Substitutions in a minibinder against the B5 domain of phenylalanine--tRNA ligase

The target is the B5 domain of the phenylalanine--tRNA ligase beta subunit from Bdellovibrio bacteriovorus.

Target sequence: VKKAPVDITIKTVSDRLGYEAEEHKFVDFMKRLGCEINKKGETFTVLPPTFRFDIEQDMDLVEEYARLNGYEHIPE

Starting binder sequence: QSEKEKAIRRILRALRRANKRNPDFFNEVKRILKSGKRITEKDLNKLLKKYKIKSKRVRFLLRLIFRLANEQ

In silico complex, binder last:
């Protein structure tokens, strides 16, 4: 059974983080998590692996980006 | 100090800055963190509703800090 894909833009990732996310890092991080990722226009469609129950919505992807990139980049 | 503790303190400072006009919210977040109690998604949503927080960045920071605090 396939999980539902999660749509997100790099702008949304950046807005939540409070700093500019890098597209190439986002793609790399999602692939390292085992996700399938495709871009249509400005929108990424991310399909998480079935065993990642904790990845269901766009906020979950932003949290993974912050974790993998390093929390020290979050502006204080 | 651990890397987790450094991350929590950084995110807490970001949370304070993102919501400067609501010191009661910030103080409650600090109190909960000090208590060591685990926070469910329901508890998080109640907290956001209590302080009328609609910012998606503040919601993100709050989810992140409690996720980190719950990790052991």
């Amino acid at each position: 059974v396939k999980k539902a894909p999660v749509d997100i833009t790099i702008k949304t990732v950046s807005d939540r983080l409070g700093y500019e996310a890098e597209e190439h890092k986002f793609v790399d991080f999602m692939k390292r998590l085992g996700c399938e990722i495709n871009k249509k226009g400005e929108t990424f469609t991310v399909l998480p692996p079935t065993f990642r129950f904790d990845i269901e919505q766009d906020m979950d992807l932003v949290e993974e980006y912050a974790r993998l990139n390093g929390y020290e980049h979050i502006p204080e | 100090q651990s890397e987790k503790e450094k991350a929590i303190r950084r995110i807490l400072r970001a949370l304070r800055r993102a919501n400067k006009r609501n010191p009661d919210f910030f103080n409650e977040v600090k109190r909960i963190l000090k208590s060591g109690k685990r926070i469910t998604e329901k508890d998080l949503n109640k907290l956001l509703k209590k302080y009328k927080i609609k910012s998606k960045r503040v919601r993100f920071l709050l989810r992140l800090i409690f996720r980190l605090a719950n990790e052991q």

Every structure described here, and every gain, loss or lack of change in binding, is computed rather than measured.

Q: Would R59F+F60I make the starting binder better?

A: Probably not; it looks worse. Both positions sit on the binder's helix 4. Position 59 rests against target M59 as either arginine or phenylalanine. Binder F60 spreads across target R16, L17, M59, V62 and E63, while the smaller isoleucine loses L17 and E63. A broad ring may fill this patch better, though the trial cannot separate the two substitutions.

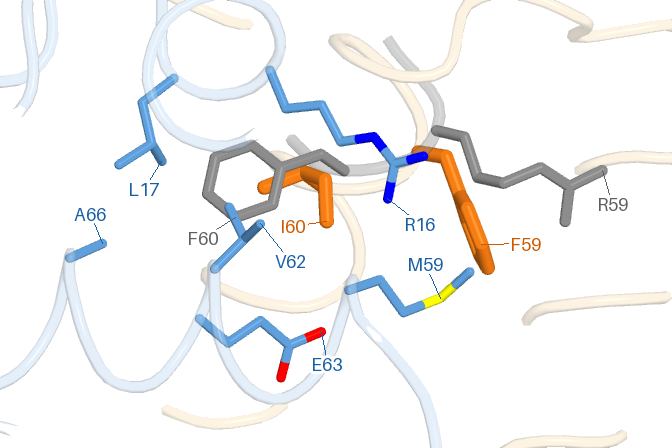
R59F+F60I near target R16, L17, M59, V62 and E63, with old side chains in gray, new ones in orange and target residues in blue. In every panel, a dashed line is a polar contact in that particular model; a bond that most other predictions lack is treated as absent in the text.

Q: What would you expect R67K to do to the strength of binding, if anything?

A: It is predicted to weaken it greatly. Binder R67, on helix 4, forms salt bridges with target E63 and E64. With lysine there, the binder cannot be placed reliably on the target. The charge is the same, so the difference may lie in arginine's longer reach and its broad guanidinium group, which can engage neighboring carboxylates together.

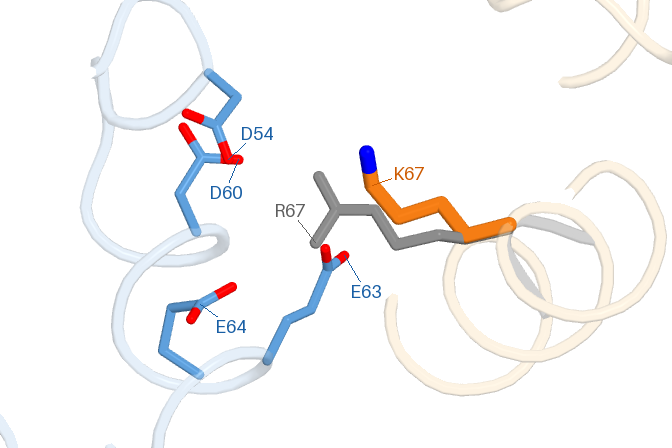
R67K laid onto the earlier design's pose, with target D54, D60, E63 and E64.

Q: So if I introduce A7M+R13K, does binding go down?

A: Yes, it is predicted to drop. On the binder's helix 1, position 7 touches target Y71 before and after. Binder K13 still lies against target E76 but lacks the salt bridge that R13 makes. Elsewhere, binder R57 settles against target R16, and binder L64 loses target E63. The missing salt bridge is a plausible cost, but the bulkier methionine could also contribute.

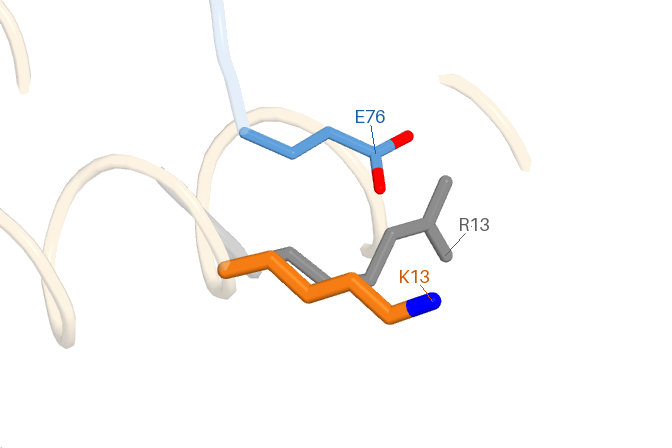
R13K beside target E76.

Q: Would A14Y+R57Y improve the binder?

A: Probably not; it looks far worse. Binder A14, on helix 1, only grazes target I74, P75 and E76, while binder R57, on helix 4, hydrogen bonds to the backbone of target R16 and L17. The variant has no dependable bound structure. One or both bulky rings may be hard to accommodate, but there are no new contacts to check that against.

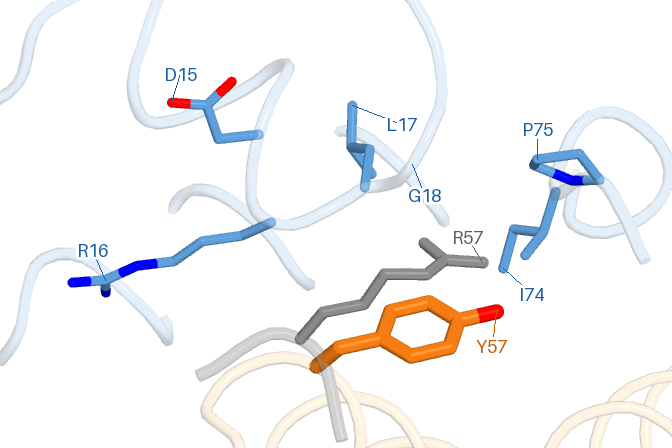
R57Y with target D15, R16, L17, G18, I74 and P75.

Q: What effect, if any, should A14H+R17N have on binding?

A: It probably weakens it. On helix 1, binder H14 leans on target E76 and hydrogen bonds to its backbone, while N17 gives up the faint contact that R17 has with that residue. Binder R57 also gains contact with target R16 and G18. The contacts look richer overall, so they do not explain the predicted loss.

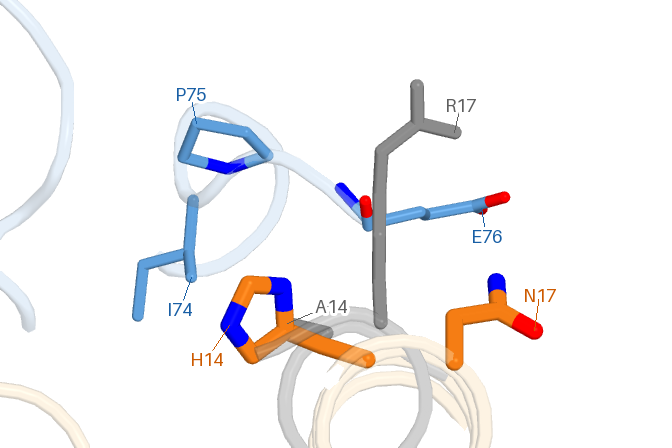
A14H+R17N near target I74, P75 and E76.

Q: If I introduce R57V, does binding go down?

A: No, it is predicted to hold steady. Valine gives up arginine's hydrogen bonds to the backbone of target R16 and L17 and sits against target G18 instead. Meanwhile, binder F60 reaches target A66, and binder R67 adds a salt bridge with target D54. These gains may offset the loss, or the hydrogen bonds may be worth little. The starting binder remains the best design so far.

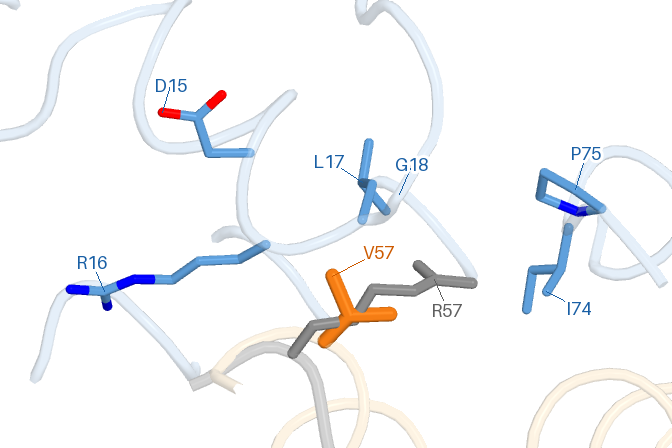
R57V with target D15, R16, L17, G18, I74 and P75.

Q: Would A14V+L64K make the binder better?

A: Probably not; it looks much worse. Binder L64, on helix 4, normally lies against target E63 and Y71. Lysine forms a salt bridge with E63 but leaves Y71, and the binder sits differently, with its V14 now meeting that tyrosine. Either substitution could drive the shift, but one reading is that a new charge pair cannot replace a hydrophobic contact that holds the helix in place.

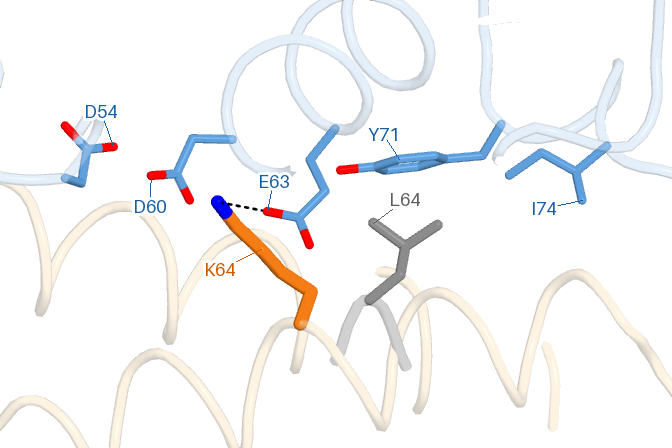
L64K with target D54, D60, E63, Y71 and I74.

Q: What would you expect E41K+L68V to do to binding strength?

A: They probably strengthen it. On helix 4, binder V68 keeps leucine's contact with target Y71 using a smaller side chain. Binder position 41, on helix 3, has no persistent target contact as either glutamate or lysine in this trial. Valine may fit the tyrosine better, or the charge reversal may suit the target's acidic face at a distance; neither effect is isolated. Both substitutions are carried forward in the new best design so far.

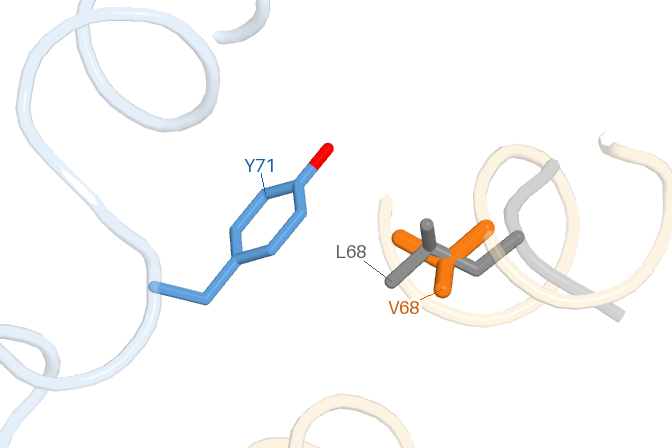
L68V beside target Y71.

Q: So if I add A7E+R57F to that design, does binding go down?

A: Yes, predicted binding drops sharply. Before the change, binder A7 rests on target Y71 and binder R57 hydrogen bonds to the backbone of target R16 and L17. Afterward, no trustworthy bound arrangement emerges. Valine is tolerated at 57 in the starting binder, so the lost hydrogen bonds seem an incomplete explanation. A charge against the tyrosine, a bulky ring at 57, or both may be responsible.

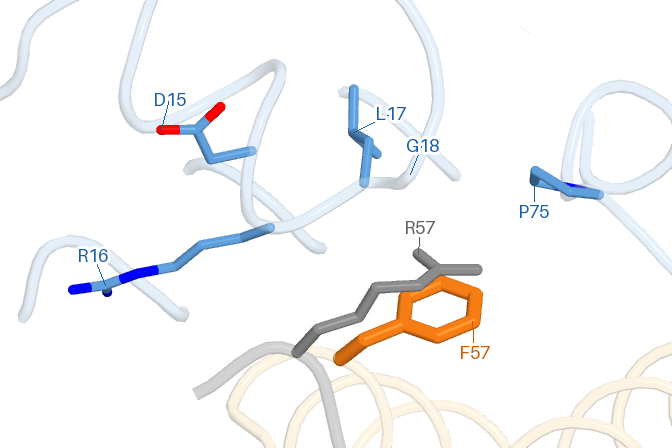
R57F with target D15, R16, L17, G18 and P75.

Q: Would R57K+L64V give a better binder?

A: Probably not; it looks worse. Binder K57 trades the backbone hydrogen bonds for contact with target G18. Binder L64 touches target E63, A66 and Y71 in the best design so far, and the shorter valine keeps only Y71, although binder F60 picks up target A66 and I74. Thinner packing at 64 is a reasonable suspect, but the lysine may share the blame.

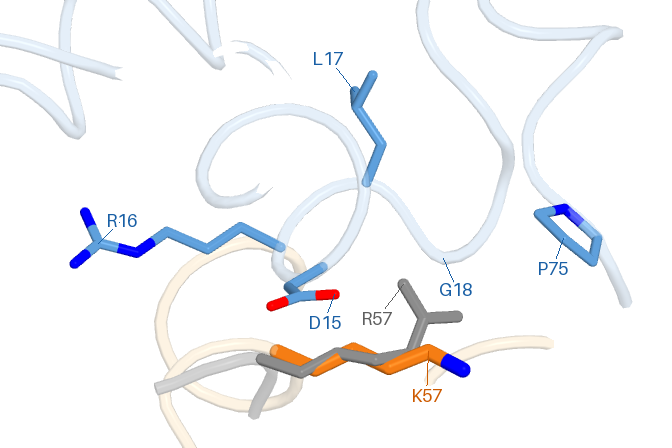
R57K with target D15, R16, L17, G18 and P75.

Q: What, if anything, would R10H do to the strength of binding?

A: It is predicted to weaken it greatly. Binder R10, on helix 1, hydrogen bonds to the backbone of target E72 and I74 and forms a salt bridge with target E76. Histidine keeps those backbone bonds and adds one to target Y71, which binder I11 now touches too. With E76, however, it makes a hydrogen bond in place of the salt bridge. Histidine is shorter and mostly neutral, which suggests that a long, positive side chain matters more on this acidic stretch than extra contacts do.

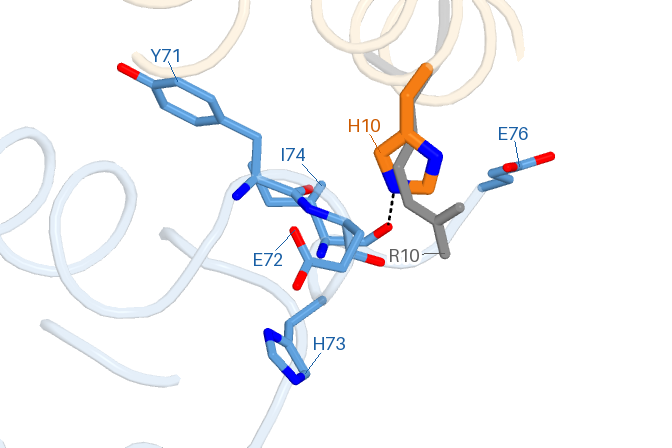
R10H with target Y71, E72, H73, I74 and E76.

Q: If I introduce L64E, does binding fall?

A: Yes, it is predicted to fall steeply. Binder L64 nestles against target E63, A66 and Y71, and the glutamate variant finds no convincing position on the target. A carboxylate here would probably be partly buried and repelled by E63. Together with the lysine and valine trials, this points toward a hydrophobic side chain of about leucine's size.

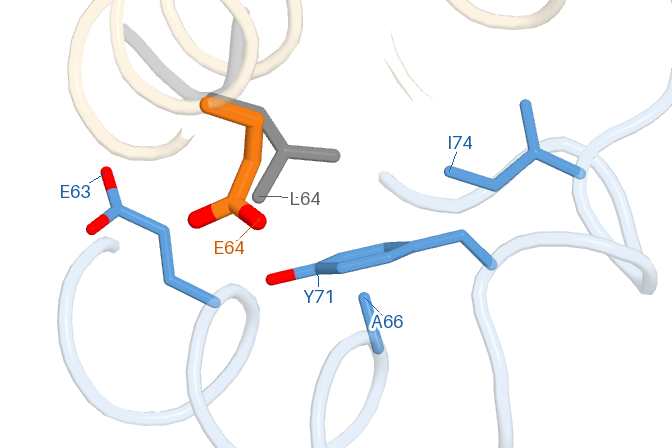
L64E laid onto the earlier design's pose, with target E63, A66, Y71 and I74.

Q: Would R10E+R67H make the binder better?

A: Probably not; it looks far worse. Binder R10 pairs with target E76, and binder R67 pairs with target E63 and E64, despite lying near the target's own R52 and R67. With both replaced, the bound structure becomes uncertain. The trial cannot divide the cost, but the result agrees with the large predicted losses from R10H and R67K on their own.

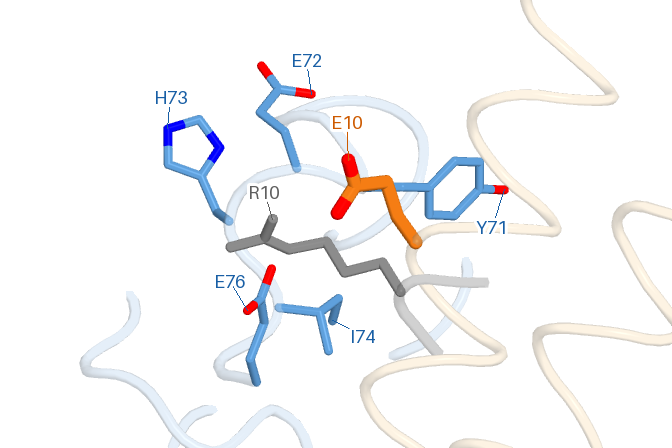
R10E with target Y71, E72, H73, I74 and E76.

Q: What would you expect K56E to do to binding, if anything?

A: It probably strengthens it. Binder K56, on helix 4, lies against target R16, putting two positive charges close together. Glutamate keeps the contact and forms a salt bridge, so the gain likely comes from turning repulsion into attraction. Binder F60 also reaches target A66, while binder R59 now sits near the like charge of target R16. K56E is carried forward into the best design so far.

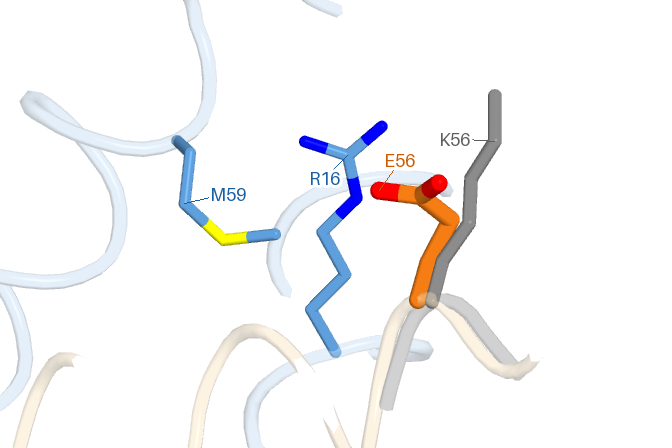
K56E beside target R16 and M59.

Q: So if I now introduce I39L, does binding go down?

A: No, it is expected to hold steady. Position 39 lies in a binder loop and has no lasting contact with the target as either residue. Exchanging similar hydrophobic side chains away from the interface seems to matter little, and the substitution is not kept.

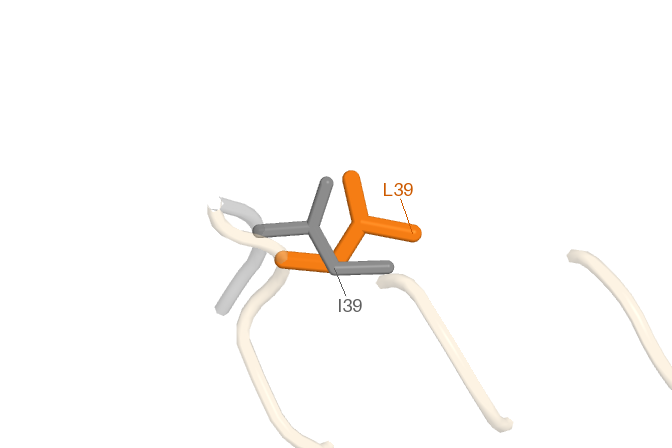
I39L, with no target residue close enough to be drawn.

Q: Would K37R+K42S improve the binder?

A: Probably not; it looks unchanged. Binder position 37 is in a loop and 42 is on helix 3, and neither engages the target consistently before or after. Binder F60 loses its contact with target A66 at no apparent cost. The best design so far stays as it is.

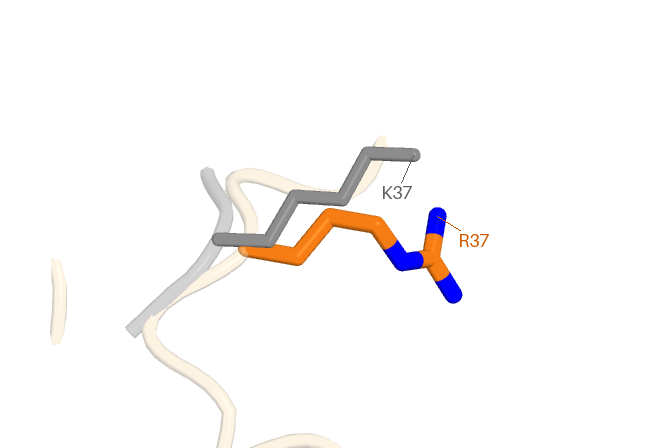
K37R, with no target residue near enough to show.

Q: What should L47I do to the strength of binding?

A: Probably nothing. Binder position 47, on helix 3, has no stable target contact with either side chain. Binder F60 again slips away from target A66, which suggests that this particular contact is dispensable. L47I is not carried forward.

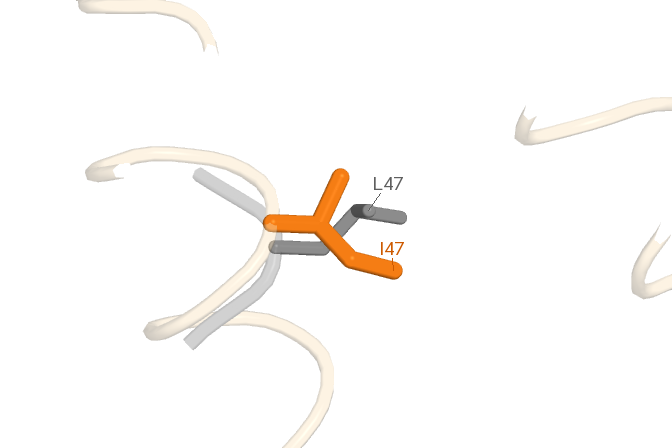
L47I, with no target residue within drawing range.

The best design overall is the starting binder with E41K+K56E+L68V. It is predicted to be far better than the start, and its interface is modelled with confidence.

Final binder sequence: QSEKEKAIRRILRALRRANKRNPDFFNEVKRILKSGKRITKKDLNKLLKKYKIKSERVRFLLRLIFRVANEQ

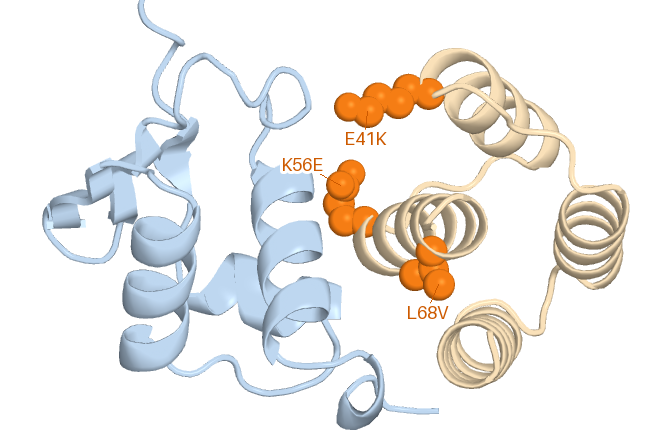
The whole final complex, with the target in pale blue, the binder in pale orange and the side chains changed by E41K+K56E+L68V as orange spheres.

So what does this target want from a binder? The predictions favor arginines facing its acidic residues. On binder helix 1, R10 holds the backbone of target E72 and I74 and pairs with target E76, supported there by binder R13 and R17. On helix 4, binder R67 bridges to target E63 and E64, and binder R63, never varied here, bridges to target D60 and E63. Binder K41 also pairs with target D60 in the final model, though its separate contribution is unknown. Opposite target R16 the preference reverses, and glutamate is favored over lysine at binder position 56.

Among these charges, the predictions favor well-fitted hydrophobic side chains. Binder F60 lays its ring across target R16, L17, M59, V62 and E63. Binder L64 spans target E63, A66 and Y71, and the small binder residues A7 and V68 also meet that tyrosine. Binder position 57 appears to accept valine as well as arginine, and the substitutions tried at 37, 39, 42 and 47 make little difference.

The predictions argue most clearly against replacing binder R10 or R67, even with a seemingly mild substitute, and against putting a charge at 64. Aromatic rings at 57 and smaller side chains at 60 or 64 also look unfavorable, although that evidence comes only from paired substitutions.